# Building a Binder Against a ToxN/AbiQ Family Toxin

## How the starting design sits

Our target is a type III toxin-antitoxin system toxin of the ToxN/AbiQ family, from Eubacteriales. In these systems a protein toxin is held in check by an RNA antitoxin.

Target sequence: MNTSIEFCIKKLSKKFYQRYPSKMYEEILSKEDRPYSCLLVKQHGYLICVPFRTEIRHKYAYHFQASQRSRKHHSGLDFTKAVIVANQEFINEDIAIVDQDEYKEVIYNIEKIVESVIKFVDDYVEHIKGIKKLHEREFERRYHFSS

The binder is a 75-residue minibinder. Starting design: FNFSREEVSSFAFSLREHARLIREMRRRAREGDSPDVRLFRRLLRAVRRAGSREEELRALQVLFAALREIERRRQ

Computed backbone of the complex, before any changes:
């Protein structure tokens, strides 16, 4: 059985930032031009949008490996800053511009990236439901970074 | 990119922001009972009873909005 992998690289829409201003939502990244890898989960009708970031110093991310520039800047897709979206109104219609080497790396590794991202979201949901019990310290480290 | 607009309601949320609000409500719940704490527990039960991942995420959004409103009213 094949699950079709669909994704796009987009910015979040102006409507998203109007509804969820970063001044009021501390964990939402404030840069409106930031590209996100938006992964469509067909069975459930939602997108998991994962931001491109630099200086990622934790393991809950896909770290770009292909170019020396990406490794030097610790560039990657940061799972801890993911945004769950159920409506295209929160996705900018225009294609976001990203480094070509990083774009190619996402495409070449998309199955691994999707698997990791879905697991990250699923672990949160299952912990909240009490099905998968993360130790309190691990939960805080993964989903709620200390200030 | 094509995404159906047949959903009953639109939502978005950040996992880390959601977790922050839950931590604050768990702290308040340890301090005592209140209408806000009872709402939190009711909405959390709704998440646990949801029958699909989509319904779970919708219930989480309802919880998120409620917790954000509670925080807003406290200044």
């Amino acid at each position: 059985m094949n699950t079709s992998i669909e994704f796009c690289i987009k910015k979040l829409s102006k409507k998203f930032y109007q509804r969820y201003p970063s001044k009021m939502y501390e964990e939402i990244l404030s840069k409106e031009d930031r590209p996100y890898s938006c992964l469509l989960v067909k069975q459930h009708g939602y997108l998991i949008c994962v931001p491109f970031r630099t200086e990622i110093r934790h393991k809950y991310a896909y770290h770009f490996q292909a170019s020396q520039r990406s490794r030097k800047h610790h560039s990657g897709l940061d799972f801890t800053k993911a945004v769950i979206v159920a409506n295209q109104e929160f996705i900018n219609e225009d294609i976001a511009i990203v480094d070509q080497d990083e774009y190619k790396e996402v495409i070449y590794n998309i199955e691994k990236i999707v698997e990791s991202v879905i697991k990250f979201v699923d672990d949160y949901v299952e912990h909240i439901k009490g099905i998968k019990k993360l130790h309190e310290r691990e939960f805080e480290r993964r989903y709620h970074f200390s200030s | 990119f094509n995404f159906s607009r047949e959903e009953v309601s639109s939502f978005a949320f950040s996992l880390r922001e959601h977790a922050r609000l839950i931590r604050e409500m768990r702290r308040r719940a340890r301090e005592g009972d209140s209408p806000d704490v009872r709402l939190f527990r009711r909405l959390l039960r709704a998440v646990r009873r949801a029958g699909s991942r989509e319904e779970e995420l919708r219930a989480l959004q309802v919880l998120f909005a409620a917790l954000r409103e509670i925080e807003r009213r406290r200044q």

No binding is measured here; the structures and the outcomes are all computed.

Picture the starting design in three parts. A short strand, Ala12 to Ser14, runs beside the target strand holding Ile84 and Val85, with Phe11 just before it near the target's Ala86. Helix 2 then lies against the target's helices, around Tyr124, Glu140 and Tyr143. Helix 4 covers Tyr46, Asp122, Val125 and Lys129. Each variant below is compared with the parent, the best design so far, and replaces it only if it ranks higher.

## The strand and the loop before it

We start on the strand with Phe13→Lys. In the parent, Phe13 packs against the target's Ile84 and shares a backbone-to-backbone hydrogen bond with it. The variant is expected to be a far weaker binder, and the parent stays. The model finds no placement it trusts, so there are no new contacts to read. A likely reason is that a charged lysine is a poor substitute for an aromatic ring beside the greasy Ile84.

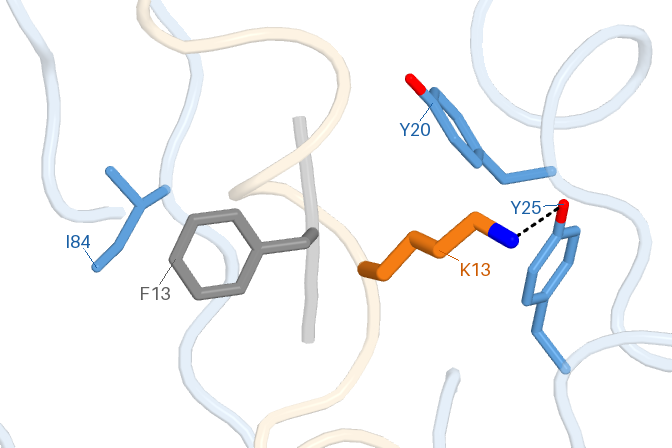
Close-up of Phe13→Lys: old side chain gray, new one orange, and target residues Tyr20, Tyr25 and Ile84 blue. Here and below, any dashes link polar atoms that lie close in one sampled model; some don't hold up in repeat predictions, and the text doesn't count them.

The next variant carries two mutations, Phe3→Tyr in the N-terminal loop and Leu57→Val on helix 4. Phe3 packs on the target's Ala86, Leu57 on its Tyr46. Together they are predicted to impair binding, so neither is kept. No reliable pose emerges, and the pair cannot be split. Valine's smaller side chain may fill less of the space beside Tyr46, but that is only an inference.

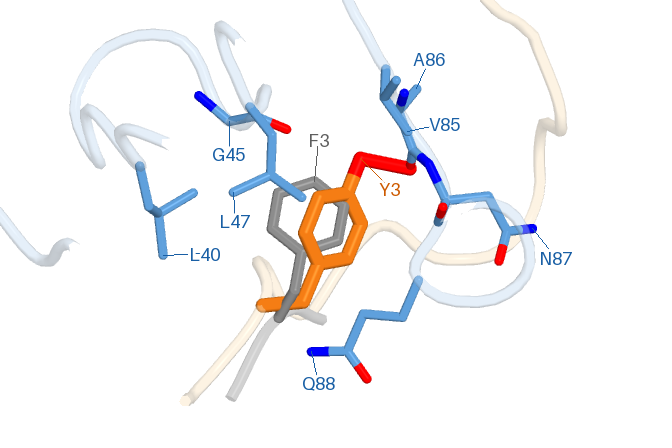
Close-up of Phe3→Tyr, with target residues including Leu40, Leu47, Val85, Ala86 and Asn87.

Another pair follows: Ala12→Lys on the strand and Arg16→Tyr on helix 2. Ala12 nestles against the target's Phe16, Tyr20 and Val85, and its backbone hydrogen-bonds to Tyr20. Arg16 forms a salt bridge with the target's Glu27 and packs on Glu27, Thr80, Tyr143 and Phe145. This variant ranks far lower, and the parent is unchanged. The interface is not modelled with confidence. Lysine brings bulk and charge to a snug, largely greasy spot, while tyrosine gives up a charge partner for Glu27; either could contribute.

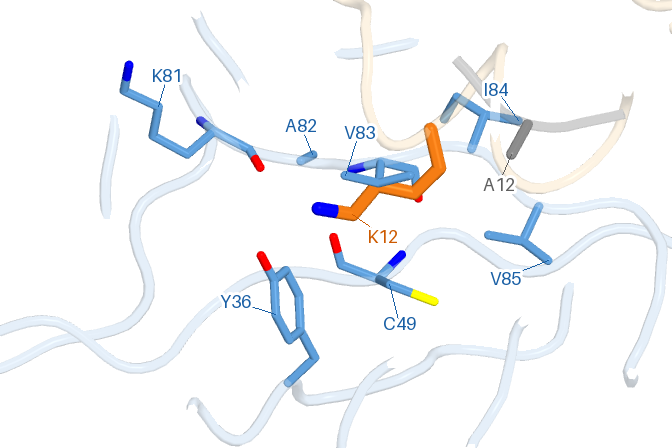
Close-up of Ala12→Lys, the variant laid onto the earlier design's pose, with target residues including Val83, Ile84 and Val85.

Now a lighter touch, Phe11→Tyr. Phe11 packs on the target's Ala86 and makes a backbone-to-backbone hydrogen bond with it. The calculation calls the change harmless, with the variant about level with the parent, which stays in place. Tyr11 keeps both contacts. Presumably the ring matters here more than the added hydroxyl, which brings no new contact.

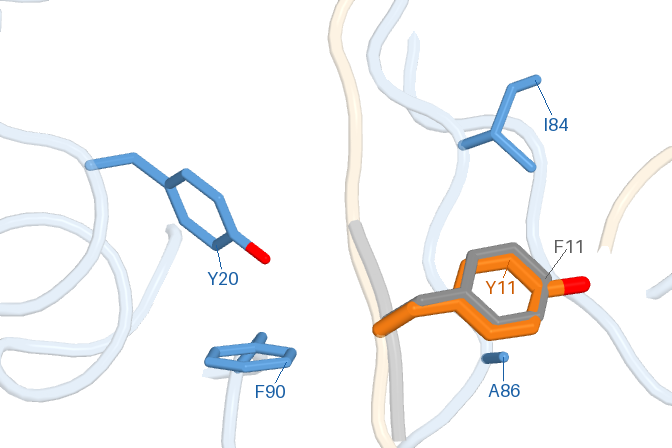
Close-up of Phe11→Tyr, with target residues Tyr20, Ile84, Ala86 and Phe90.

## Between the two helices and the strand

On helix 2, His18→Val replaces a residue that both packs on the target's Tyr124 and hydrogen-bonds to it. The variant is disfavored by the calculation, and histidine remains. The new side chain has no dependable placement. Valine is neither aromatic nor able to hydrogen-bond through its side chain, which probably costs it both links to Tyr124.

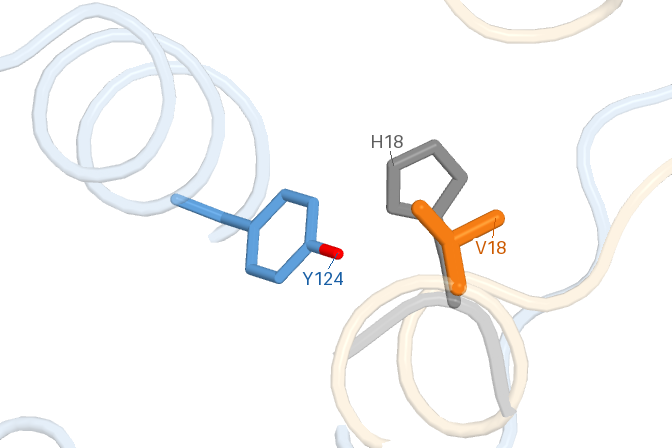
Close-up of His18→Val, with target residue Tyr124.

The next variant joins Phe1→Leu, at the very start of the chain, with Phe13→Met on the strand. Phe1 only grazes the target's Leu40 and Gln88; Phe13 has the Ile84 contacts we met earlier. The pair ranks lower than the parent and is dropped. Its pose is uncertain, and the two effects are entangled. Losing the aromatic ring at position 13 is a plausible cost, since that residue has the firmer contacts.

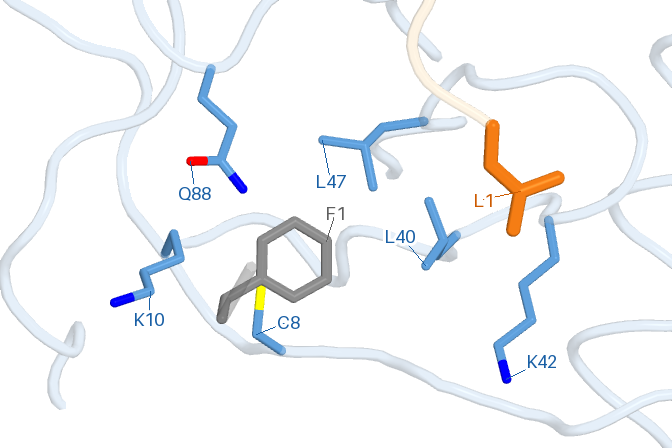
Close-up of Phe1→Leu, the variant laid onto the earlier design's pose, with target residues including Leu40, Leu47 and Gln88.

Over on helix 4, Glu56→Leu removes a charge. Glu56 forms a salt bridge with the target's Lys129 and also packs on Lys129 and Val125. The mutation is predicted to be harmful, so Glu56 stays. No trusted contacts replace the old ones. Leucine could still suit Val125, but it cannot pair with the positive charge of Lys129.

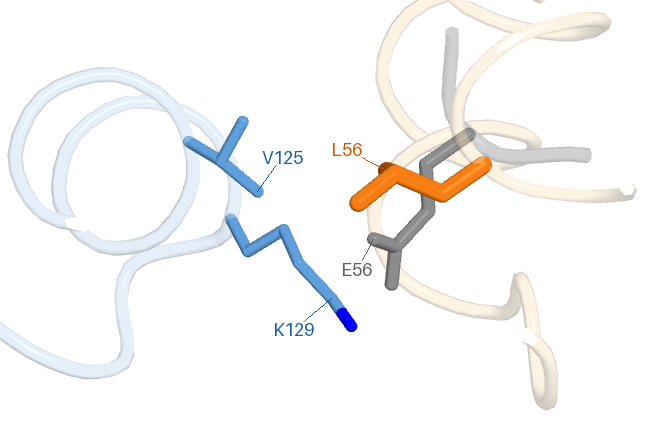
Close-up of Glu56→Leu, with target residues Val125 and Lys129.

We return to the strand for Ala12→Phe. The parent's alanine sits among Phe16, Tyr20 and Val85 of the target, its backbone bonded to Tyr20. The larger residue is expected to make a weaker binder, and alanine is retained. The model does not commit to a pose. Phenylalanine is greasy like its surroundings, so size is the likelier problem.

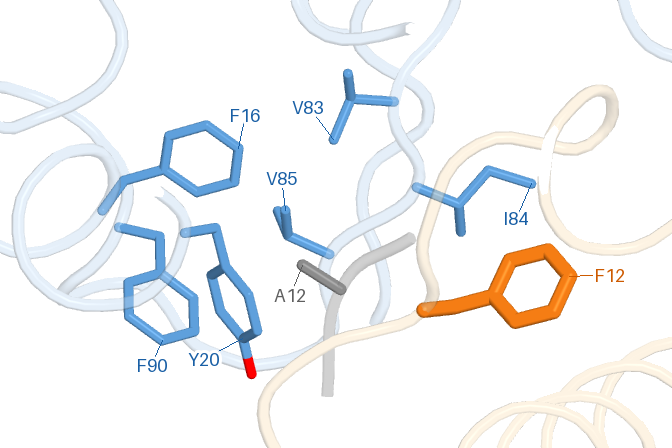
Close-up of Ala12→Phe, with target residues including Phe16, Tyr20, Val85 and Phe90.

Leu60→Met, on helix 4, swaps one greasy side chain for another. Leu60 packs on the target's Val125. Even so, the calculation disfavors the variant, and the parent holds. The modelled interface is not settled enough to show why, and the old contact alone does not explain the loss. Shape may matter, since methionine is longer and more flexible.

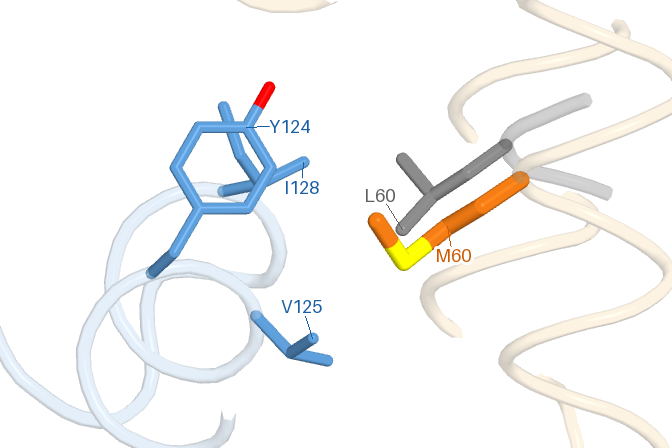
Close-up of Leu60→Met, with target residues Tyr124, Val125 and Ile128.

At position 56 we now try Glu56→Arg, which reverses the charge facing the target's Lys129. The original glutamate pairs with that lysine and packs on Val125. Binding is predicted to be impaired, and the parent keeps its glutamate. The variant's pose is not reliable. Like charges repel, so arginine beside Lys129 is a likely source of trouble.

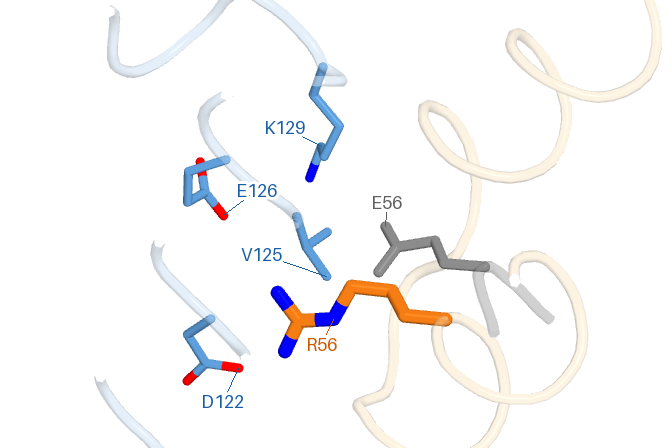
Close-up of Glu56→Arg, with target residues Asp122, Val125, Glu126 and Lys129.

## From the N-terminus to helix 2

Phe1→Met tests the chain's first residue alone. Phe1 has only slight contact with Leu40 and Gln88 of the target. The variant ranks about level with the parent, which is not replaced. Met1 makes no steady contact with the target. The simplest inference is that a residue contributing so little has little to lose.

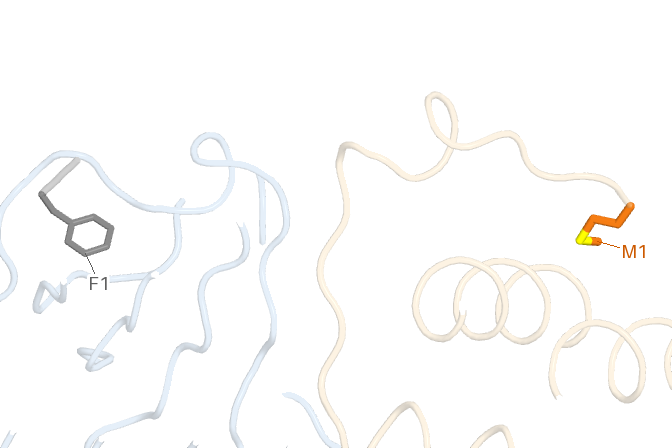
Close-up of Phe1→Met, the old binder laid onto the new pose, with no target residue close enough to be drawn.

Ala12→Met puts a flexible, greasy side chain where alanine touches Phe16, Tyr20 and Val85 of the target. It is predicted to be harmful, and Ala12 remains. Once more there is no firm pose to inspect. Like phenylalanine, methionine is much larger than alanine, so crowding is a reasonable inference.

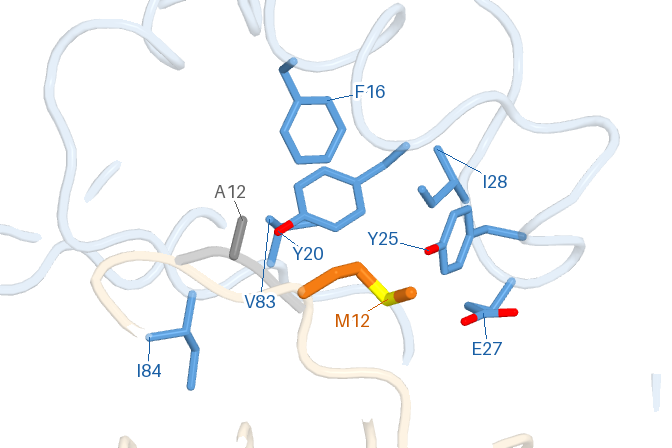
Close-up of Ala12→Met, with target residues including Phe16, Tyr20, Ile28 and Ile84.

On helix 2, Glu17→Arg reverses a charge. Glu17 packs on the target's Tyr25, and its side chain hydrogen-bonds to the backbone of Glu26 and Glu27. The variant ranks lower than the parent and is set aside. Its contacts cannot be read with confidence. On charge alone, arginine might seem welcome near two glutamates, so the loss may lie in the hydrogen bonds Glu17 made.

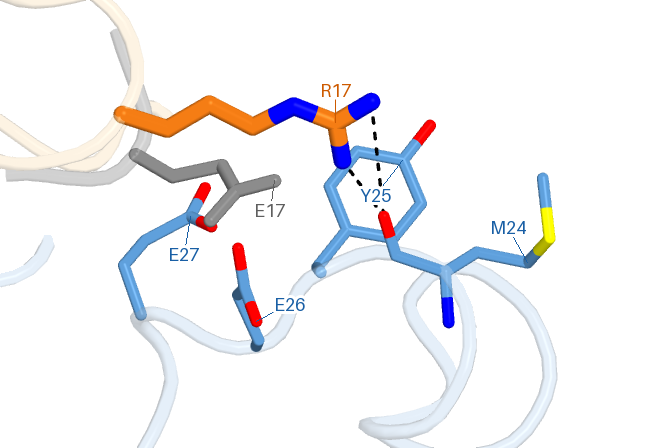
Close-up of Glu17→Arg, with target residues Met24, Tyr25, Glu26 and Glu27.

Further along the helix, Ile22→Thr trades a greasy side chain for a smaller, more polar one. Ile22 packs on the target's Ile128. The variant is favored by the calculation and becomes the new parent, carrying Thr22 forward. Thr22 itself makes only light contact with Tyr124 and Ile128. Elsewhere, Leu15 gains a backbone-to-backbone hydrogen bond with the target's Ala82, and Phe64 packs on Tyr20. The local contacts do not explain the gain; those distant ones may contribute.

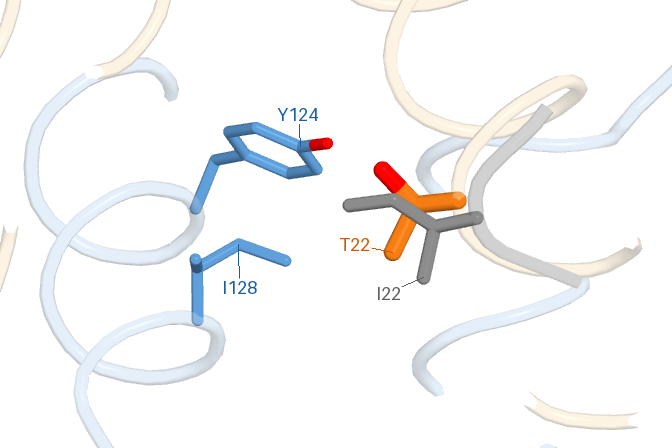
Close-up of Ile22→Thr, with target residues Tyr124 and Ile128.

## Helix 4 and its charged neighbors

Two mutations arrive together on helix 4: Glu56→Asp and Gln61→Phe. Glu56 holds its salt bridge with the target's Lys129 and packs on Val125, while Gln61 just brushes Tyr20. The pair is predicted to improve binding, and both mutations pass into the parent. Asp56 keeps all of Glu56's contacts, and Phe61 still only skims Tyr20. Ala50's backbone gains a hydrogen bond to Lys129, while Ser10 loses one to Glu89 and Arg53 no longer packs on Asp122. Keeping the negative charge fits the result, but we cannot say which mutation helps.

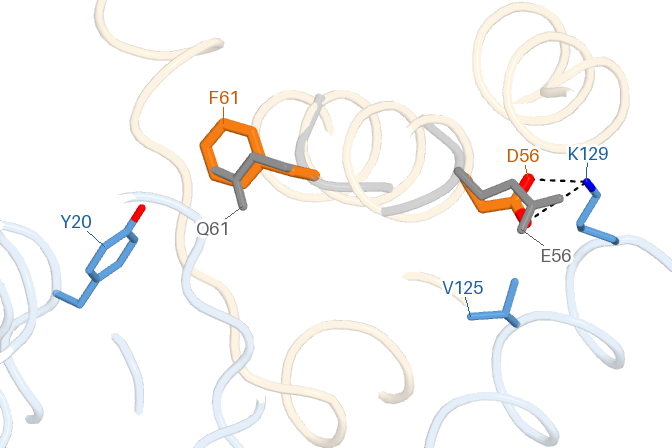
Close-up of Glu56→Asp and Gln61→Phe, with target residues Tyr20, Val125 and Lys129.

Arg53→Met replaces a positive charge with a greasy side chain. In the parent, Arg53 forms salt bridges with the target's Asp122 and Glu126 and packs on Val125. The variant is expected to be a far weaker binder, so arginine stays. Met53 does find contacts, packing on Val41, Val121 and Asp122, but it cannot replace the two salt bridges. Their loss is the likely main cost, though contacts shift elsewhere too.

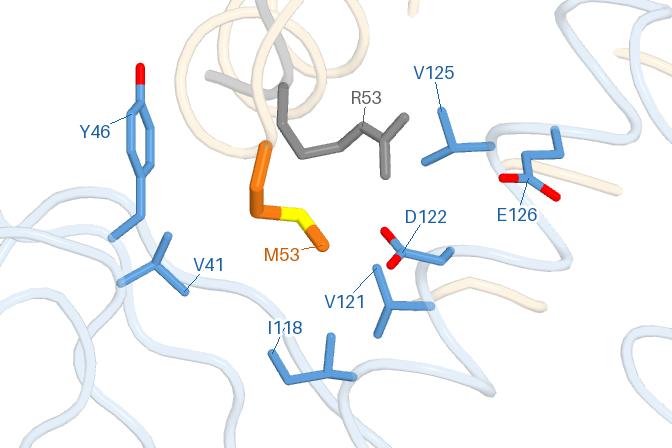
Close-up of Arg53→Met, with target residues including Val41, Val121, Asp122 and Glu126.

## Helix 2 and the strand revisited

Thr22→Ile restores the starting residue in the present parent, where Thr22 lightly touches Tyr124 and Ile128 of the target. The change is predicted to be neutral, and the parent keeps its threonine. Ile22 packs on Ile128 again, Ser10 hydrogen-bonds to Glu89 and Leu60 packs on Val125, yet none of this moves the ranking. Threonine's earlier advantage therefore seems to depend on the rest of the design.

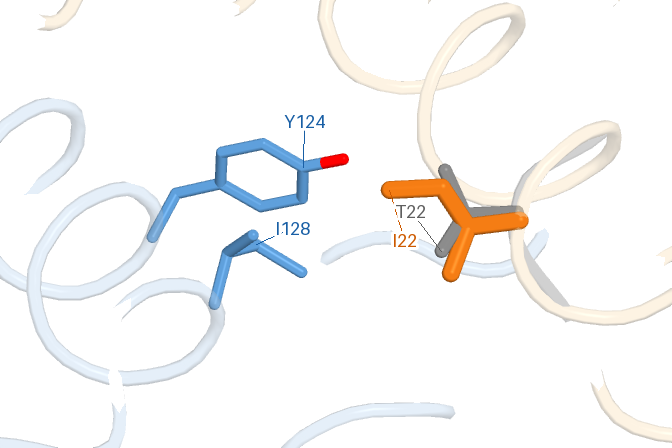
Close-up of Thr22→Ile, with target residues Tyr124 and Ile128.

Just before the strand, Ser10→Gln lengthens a polar side chain. Ser10 packs on the target's Asn87. The variant ranks far higher, and Gln10 joins the parent. Its backbone now hydrogen-bonds to Tyr20. Ser14 moves its packing from Ile28 to Tyr25, Arg53 packs on Tyr46 and Glu54 on Gly45, while Arg16 gives up its packing on Glu27 and Thr80. The new bond at position 10 is not made by the glutamine side chain, so the contacts only hint at a reason: a better overall fit.

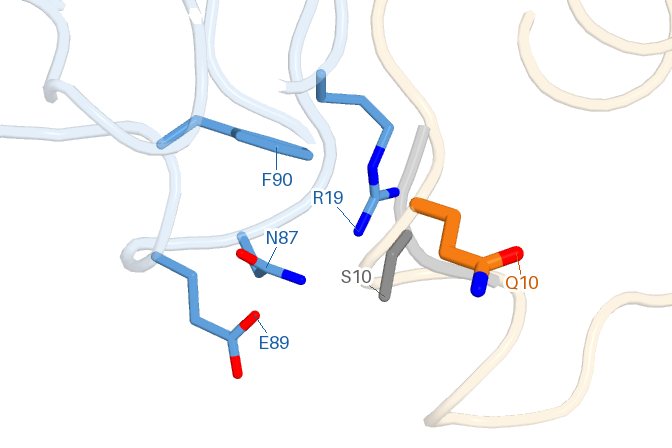
Close-up of Ser10→Gln, with target residues Arg19, Asn87, Glu89 and Phe90.

Finally for the strand, Phe13→Tyr adds a single hydroxyl to the ring beside the target's Ile84. Phe13 packs there and shares its backbone-to-backbone hydrogen bond. The variant ranks far lower, and phenylalanine is kept. Strikingly, Tyr13 retains both contacts, and Arg16 even gains packing on Phe145. The contacts do not explain the drop; an unfavorable place for the polar hydroxyl is one possibility.

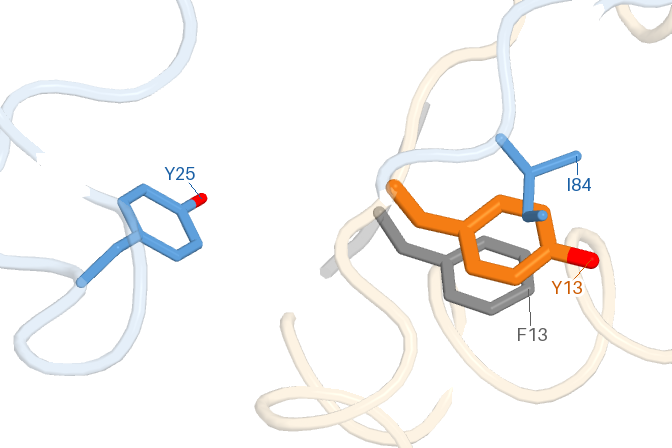
Close-up of Phe13→Tyr, with target residues Tyr25 and Ile84.

## The final design

The best design is the parent that carries Gln10, Thr22, Asp56 and Phe61. It is predicted to bind far more strongly than the start, with a confidently modelled interface.

Final design: FNFSREEVSQFAFSLREHARLTREMRRRAREGDSPDVRLFRRLLRAVRRAGSREEDLRALFVLFAALREIERRRQ

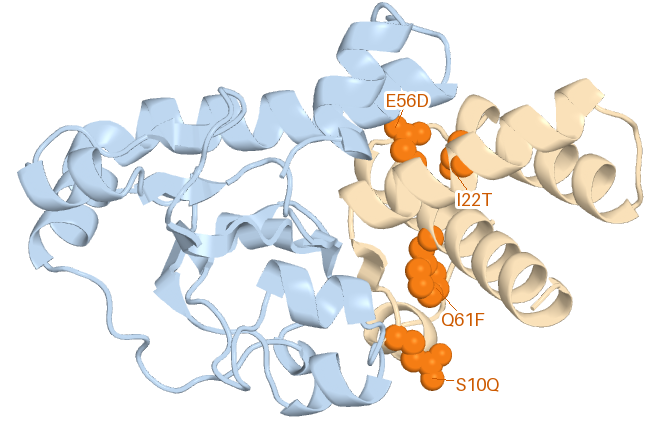
The whole final complex, target pale blue and binder pale orange, with the side chains that differ from the start as orange spheres.

## What this target wants from a binder

The predictions favor a strand that fits closely beside Ile84 and Val85. Position 12 wants something small: alanine outranks phenylalanine and methionine, and lysine fares badly in a pair. Position 13 wants phenylalanine itself, since lysine and even tyrosine cost a great deal, and methionine does poorly in a pair. Position 11 accepts either phenylalanine or tyrosine. Just before them, glutamine at position 10 is strongly favored over serine, though the contacts do not fully say why.

On helix 2, histidine at position 18 suits Tyr124 better than valine does, and glutamate at 17 was preferred to arginine in the starting design. Position 22 is forgiving: threonine helped at first, but isoleucine later did as well.

Helix 4 is about matching charge. Position 53 wants a positive side chain for Asp122 and Glu126. Position 56 wants a negative one for Lys129; leucine and arginine both rank lower, while aspartate is acceptable at least alongside Phe61. Leucine is preferred to methionine at position 60, and the case for leucine at 57 is tentative, because valine was tried only with another mutation.

What to avoid, then, is bulk at position 12, any polar addition at position 13, and lost or reversed charge at 53 and 56. The first residue of the chain matters little, at least when phenylalanine becomes methionine. All of this is what the calculations favor, and only an experiment can show whether any of these designs binds.